Biochemist: The target is beta-1,4-galactosyltransferase: MILLSIGNHTQQFDRLLTKMDNLVADGKIKDVIAVIGNSPYEPKNYKWYRFVDYKKYTELEKKSSVVVVHAGVGSIMSALELGKPVVVVPRQAKFNEHIDDHQVYTAKELEKQGKVIAVYDISDLADAIKMAEKFKPKGMKDKSTVLDIIKSKLDEWS

The starting nanobody, numbered sequentially like the target, is: QVQLQESGGGLVQAGGSLRLSCAASGRTFSTYTMGWFRQAPGKEREFVATVLPNVDPAVYADFVKGRFTLSRDNAKNMVYLQMNSLKPEDTAVYYCGAREGYSVSKNPKYYDYWGQGTQVTVSS

The predicted pose of the binder on its target:
């Protein structure tokens, strides 16, 4: 099962939701469940919720073989704590998905550390998901250290 | 800094084979995404194949259609491109590219280091 989560942002993330929908329709991927928050696009080829409580979200994460998420720190950390392979698609300002490119820098830092597989061009998403099935993320032996690295990068950008 | 050097190019008849090599030096190779690209005269640099650090299999451009195989040897800091069933359309300068980290990208702008290239010429 692939878990897709795009956060609770007011901005749309239709670039990701529609690409995932097309990949399921074309038989490139299967078994997708999504949490789509406030995004207006409603997927046609996979099950979705707008919001779920923490217990339900954790159940979905535990059942997943791959987690596809926006580059929100909380969503990434949650999946890494469960040892799940993570494909990160950062929201980008040029697509009106976020007010700035903060998520792009988060994605770049974590992919350099081998924590996630990052996707910047949506046309690469299917290959990234396929590779994620064989990806073993670098362990998170001390989550306070990972959080400190992310905080340090965020302060640098502020 | 990563330095890359391609070798193994040359002239070959259509239907023939070549094996390209890319030697990397200067930094830890095993944390880099490695790719092969090609450029024919007057054309933009075109994606051929890429491989993430420690992840199999490689990703290939659609025109490859199983004719090329990318492999990497982290112990020797080498990347190879086995090219079989070559066609005149494969004539180009072939470049090895590198970027640090785990991102599947087919766009050359995401690669930070490049070799000088090796010429492949396929005669009919």

Structural biologist: All the structures and binding effects here come from computation, not measurement.

Biochemist: What do A58G and R99L together do to binding?

Structural biologist: Predicted binding becomes far weaker, so the starting design remains the parent. The binder's Ala58 in CDR2 has no steady contact, but its Arg99 in CDR3 forms a salt bridge with target Glu111. Leucine cannot supply that charge, a plausible cause, though the edits come together and the candidate cannot be placed reliably.

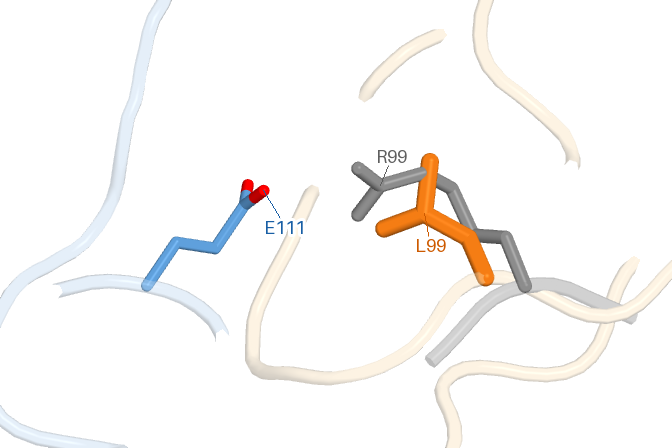
R99L is shown near target Glu111, with the old side chain gray, the new one orange and the target blue. The close-ups each come from a single predicted structure, whose polar contacts are dashed; a bond that most other predictions lack is treated as absent in the text.

Biochemist: A colleague asks whether V55I with Y102F binds more poorly than the parent. Does it?

Structural biologist: No, predicted binding is comparable, and the parent stays. In CDR2, Ile55 adds target Phe135 to valine's contact with Met131, though binder Leu52 loses Met131. In CDR3, Phe102 keeps the backbone hydrogen bonds to target Glu111 and Ala118 and most of the packing, suggesting the tyrosine hydroxyl is dispensable.

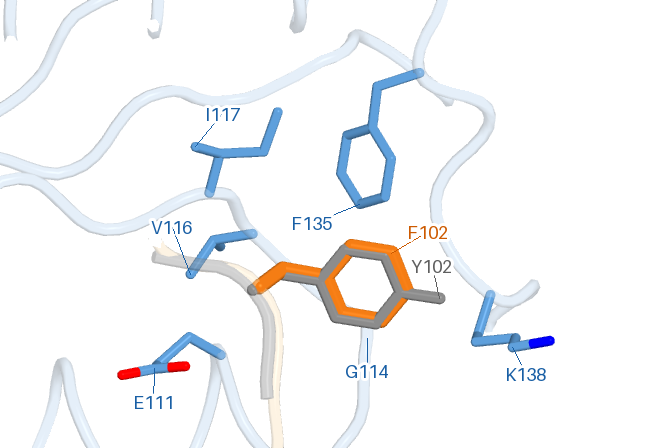
Y102F is shown among target Glu111, Gly114, Ile117 and Phe135.

Biochemist: If we swap in V55M alone, does the binder hold on any differently?

Structural biologist: Yes, it is predicted to hold on better and becomes the parent. Valine reaches only target Met131, whereas the longer, flexible methionine also lies against Lys134 and Phe135, probably covering more nonpolar surface. Binder Pro57 and Val104 also gain contact with target Met131 and Asp127, respectively.

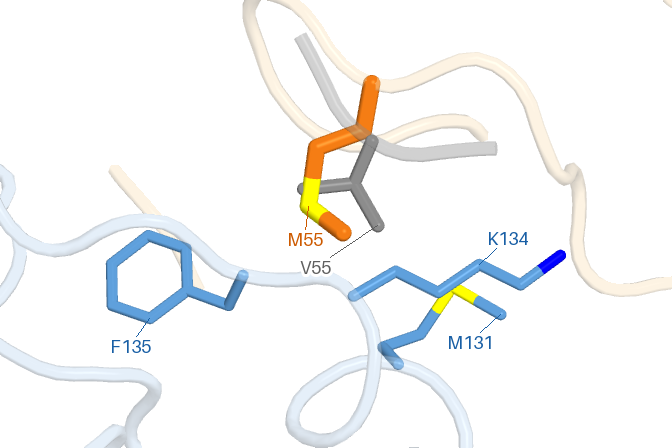
V55M is shown beside target Met131, Lys134 and Phe135.

Biochemist: Does V104I compromise binding relative to this parent?

Structural biologist: No, it matches the parent in the prediction, and valine stays. This CDR3 valine rests against Asp127, Ala128 and Met131 on a target helix. Isoleucine loses Ala128 and keeps the others, so its extra carbon seems to buy nothing.

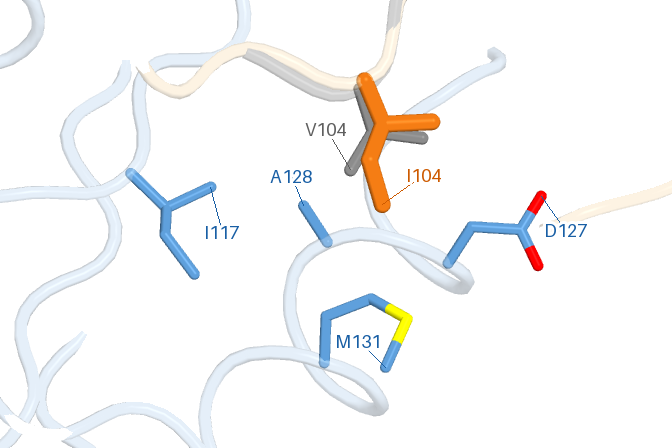
V104I is shown with target Ile117, Asp127, Ala128 and Met131.

Biochemist: Is it correct to say that the S103Y candidate outperforms the parent?

Structural biologist: Yes, it is predicted to bind better, and the edit is carried forward. Serine in CDR3 hydrogen-bonds to the backbone of target Ala118. Tyrosine instead spreads over target Val119, Tyr120 and Asp124, hydrogen-bonding to Asp124 and the Asp121 backbone. Binder Ser105 and Lys106 also gain hydrogen bonds to that Asp124. Together these apparently outweigh a lost backbone pairing between binder Tyr102 and target Glu111.

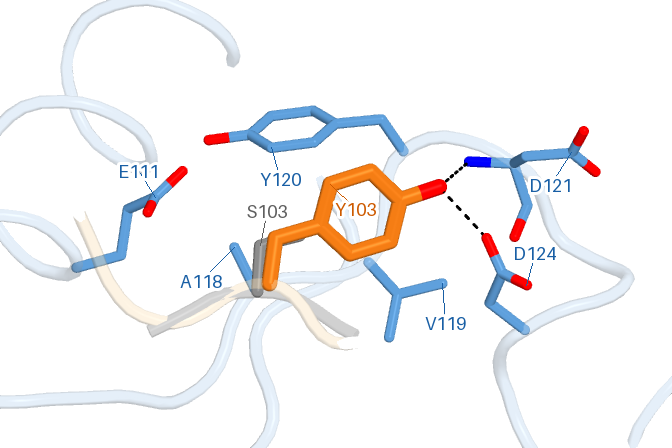
S103Y is shown with target Ala118, Val119, Tyr120, Asp121 and Asp124.

Biochemist: Is binding worse or better with G101N?

Structural biologist: Far worse, as modelled, so glycine stays. Gly101 in CDR3 only grazes target Glu111 and Lys112, and the candidate has no dependable placement, so contacts don't explain the loss. The loop may need glycine's small size or backbone freedom.

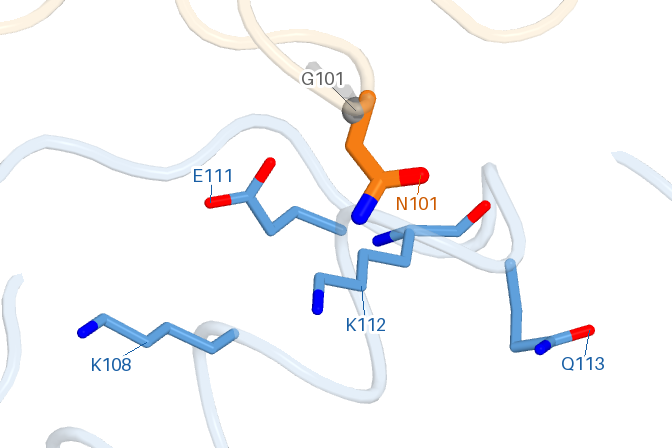
G101N is laid onto the parent's pose near target Glu111 and Lys112.

Biochemist: What consequence do V59T and R99K have?

Structural biologist: Predicted binding becomes much weaker, and neither is kept. Val59 in CDR2 sits against target Asp127 and Met131, where threonine would add polarity. Lysine keeps Arg99's charge but may reach target Glu111 less well. The new complex is too uncertain to read, and either edit could be responsible.

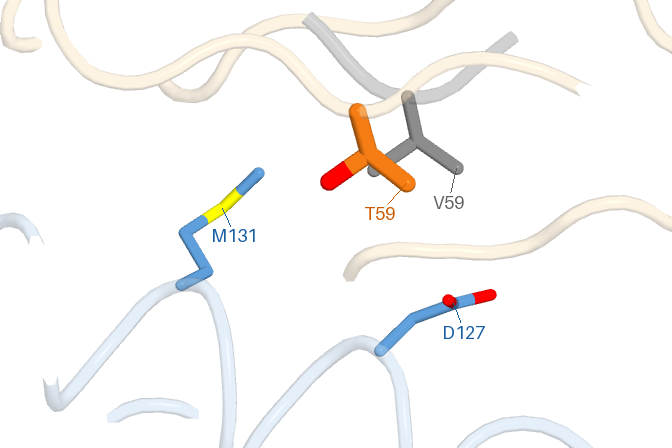
V59T is shown beside target Asp127 and Met131.

Biochemist: Would a colleague be right to expect poorer binding from G101L with V104G?

Structural biologist: Yes, far poorer in the prediction, so the parent stands. Leucine adds bulk near target Glu111 and Lys112, while glycine removes the side chain that meets target Asp127 and Ala128. Crowding and lost packing are both plausible, but no trustworthy pose emerges to show either.

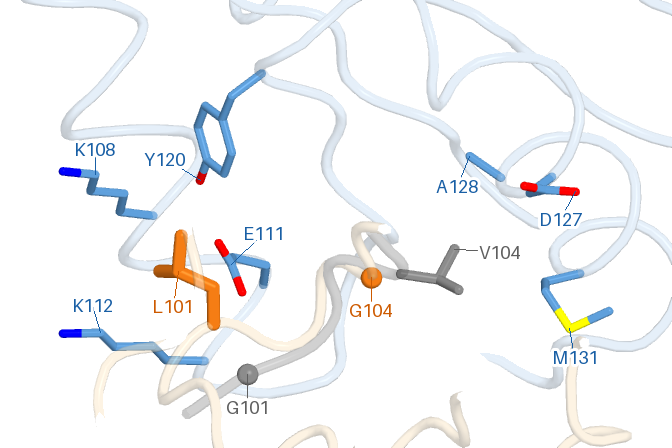
G101L and V104G are laid onto the parent's pose near target Glu111, Lys112, Asp127 and Ala128.

Biochemist: With P57D and K106R swapped in, does the grip change?

Structural biologist: Yes, the modelled grip improves, and this candidate becomes the parent. Pro57 in CDR2 only brushes target Met131 and Lys134, whereas aspartate lies against Lys134 and forms a salt bridge with it. In CDR3, Arg106 keeps lysine's salt bridge to target Asp127 and backbone hydrogen bond to Asp124. The new charge pair is an attractive explanation, but neither edit is tested alone.

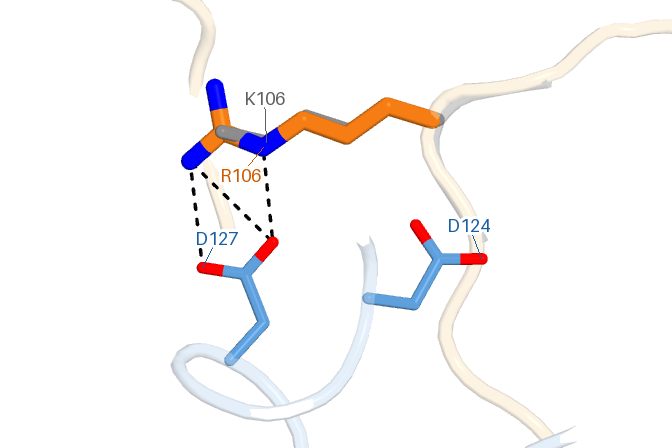
K106R is shown with target Asp124 and Asp127.

Biochemist: Does R99N compromise binding?

Structural biologist: Yes, predicted binding suffers severely, and arginine stays. The short, neutral asparagine loses the salt bridge to target Glu111 and finds no lasting contact in its place. As a lone edit, it is good evidence that this bridge matters.

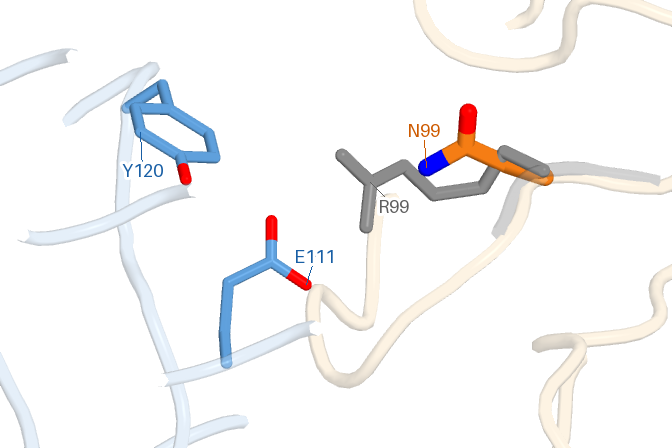
R99N is shown near target Glu111 and Tyr120.

Biochemist: Does the candidate with Y102N and Y103F outperform the parent?

Structural biologist: No, it is predicted to underperform and is dropped. Binder Asn102 keeps the backbone bonding and adds a hydrogen bond to the backbone of target Val116, but gives up packing against Gly114, Ile117 and Phe135. Binder Phe103, lacking the hydroxyl, loses the hydrogen bonds to target Asp121 and Asp124 and hardly meets the surface. New backbone bonds apparently cannot replace well-seated rings.

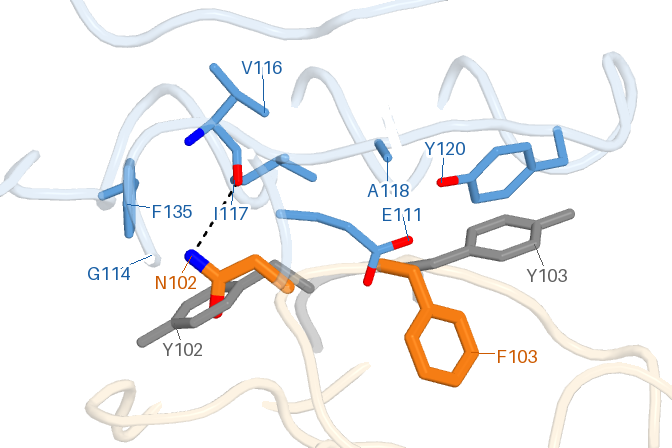
Y102N and Y103F are shown with target Glu111, Val116, Ile117, Tyr120 and Phe135.

Biochemist: Is binding worse or better when Y102N comes with Y103S?

Structural biologist: Worse, by prediction, so both tyrosines stay. Binder Asn102 touches target Ile117 this time but still misses Gly114 and Phe135. Binder Ser103 returns to the backbone of target Ala118 and keeps Tyr120, losing Val119, Asp121 and Asp124. Both smaller side chains may contribute.

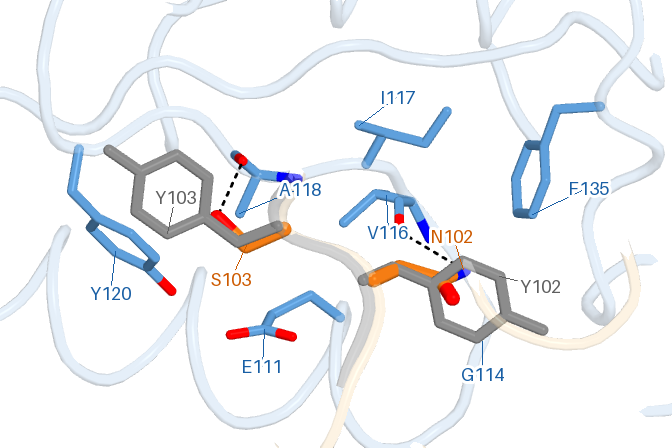
Y102N and Y103S are shown with target Gly114, Ile117, Ala118, Tyr120 and Phe135.

Biochemist: What happens to binding with M55F and S105Y?

Structural biologist: It is computed to become far weaker, and neither edit is kept. Binder Phe55 retains methionine's partners, while Tyr105 in CDR3 trades serine's hydrogen bond to target Asp124 for contact with Tyr120. Binder Tyr102 and Tyr103 lose hydrogen bonds, and binder Arg99 and Lys109 approach target Lys108 and Lys94, respectively. That suggests a shifted loop meeting charge repulsion, though I can't assign it to one edit.

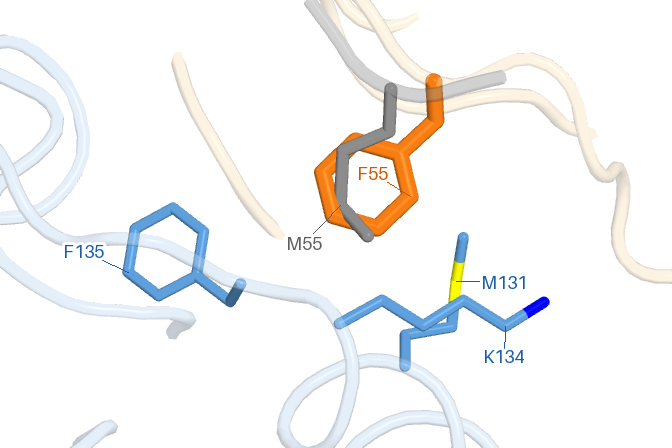
M55F is shown beside target Met131, Lys134 and Phe135.

Biochemist: My colleague wonders whether the V59F candidate binds more poorly. What is your view?

Structural biologist: It does, by a large predicted margin, so valine stays. Phenylalanine keeps target Asp127 but loses Met131. Binder Val104 also leaves target Ala128, and binder Arg106 loses its backbone hydrogen bond to target Asp124. The ring may be too bulky to let the binder settle against this helix.

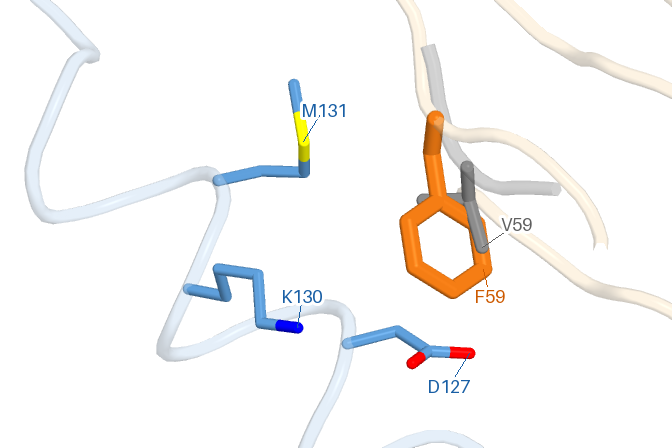
V59F is shown with target Asp127, Lys130 and Met131.

Biochemist: If we swap in L52I and Y103S, does the binder hold on differently?

Structural biologist: Yes, its predicted hold loosens, and the parent is retained. In CDR2, Ile52 meets target Ile117 and Met131 just as leucine does. Binder Ser103 again forfeits tyrosine's hydrogen bonds to target Asp121 and Asp124, and binder Tyr102 slips off target Ile117. Given the earlier gain from S103Y alone, the reversal is the likelier cause, though isoleucine may contribute.

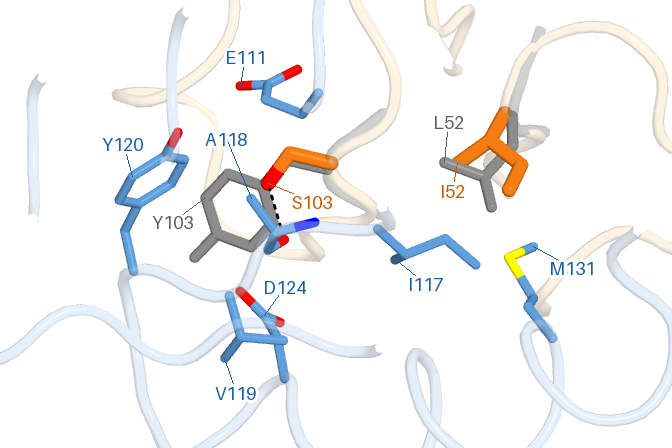
L52I and Y103S are shown with target Ile117, Ala118, Tyr120, Asp124 and Met131.

Biochemist: Do R99L and R106K compromise binding relative to the parent?

Structural biologist: Yes, heavily in the prediction, and both are discarded. Binder Leu99 loses the bridge to target Glu111. Binder Lys106 still pairs with target Asp127 but lacks the backbone bond to Asp124, and packing by binder Tyr102 and Val104 thins. Since lysine serves at 106 in earlier parents, I mainly suspect the loss of Arg99.

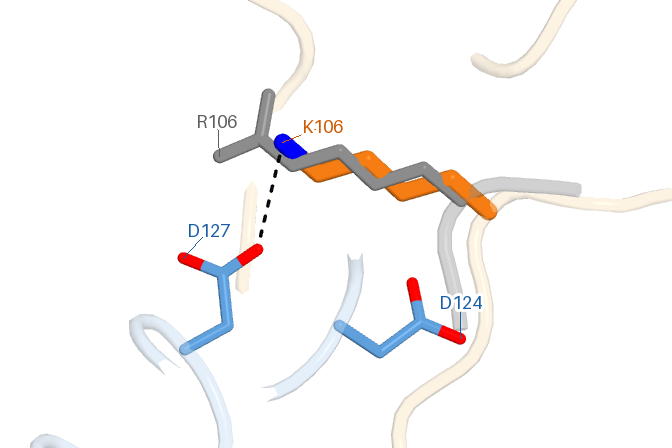
R106K is shown with target Asp124 and Asp127.

Biochemist: Is it fair to say that the L52D candidate outperforms the parent?

Structural biologist: No, its predicted binding falls far short, and leucine stays. Binder Leu52 nestles against target Ile117 and Met131, and burying a carboxylate on that nonpolar patch should be costly. That is an inference, since the candidate's position on the target is unresolved.

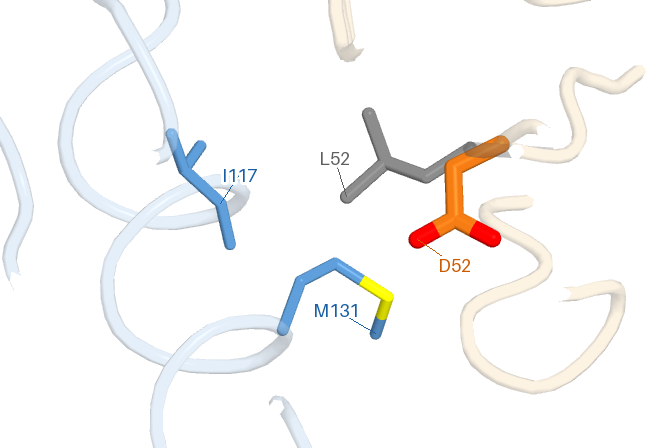
L52D is laid onto the parent's pose beside target Ile117 and Met131.

Biochemist: Is binding worse or better with Y110L?

Structural biologist: Much worse, as computed, so tyrosine stays. Tyr110 in CDR3 leans on target Asp121, while leucine merely skims Asp124, and binder Arg106 loses its backbone hydrogen bond there. These small changes don't fully explain so large a drop; perhaps the ring also braces the loop.

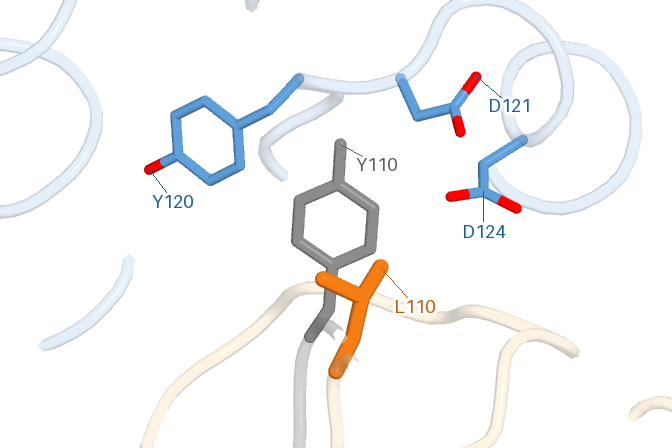
Y110L is shown near target Tyr120, Asp121 and Asp124.

Biochemist: Which design is best overall?

Structural biologist: The one carrying V55M, P57D, S103Y and K106R. It is predicted to bind far better than the start, with a confidently modelled interface. Its sequence is: QVQLQESGGGLVQAGGSLRLSCAASGRTFSTYTMGWFRQAPGKEREFVATVLPNMDDAVYADFVKGRFTLSRDNAKNMVYLQMNSLKPEDTAVYYCGAREGYYVSRNPKYYDYWGQGTQVTVSS

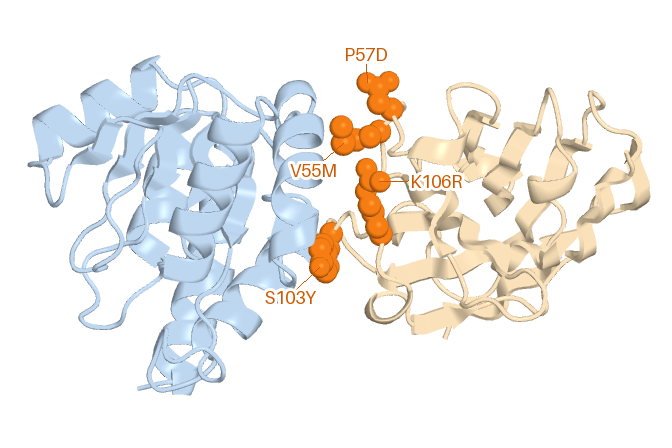
The whole final complex is shown with the target pale blue, the binder pale orange and the side chains that differ from the start as orange spheres.

Biochemist: So what does this target want from a binder?

Structural biologist: The predictions favor nonpolar cover over target Ile117, Met131 and Phe135, supplied by the binder's Leu52, a flexible Met55, a compact Val59 and an aromatic ring at 102. Valine or isoleucine suits binder position 104. At 103 they favor tyrosine, whose ring and hydroxyl together suit the target stretch from Val119 to Asp124.

Around that core they favor complementary polar groups, most clearly binder Arg99 against target Glu111. The best design also pairs binder Asp57, Ser105 and Arg106 with target Lys134, Asp124 and Asp127, respectively, though their separate contributions are untested. On the binder, the predictions argue against replacing Arg99, enlarging Gly101, putting a negative charge at 52 or a bulky ring at 59, and giving up the aromatic side chains at 102, 103 and 110.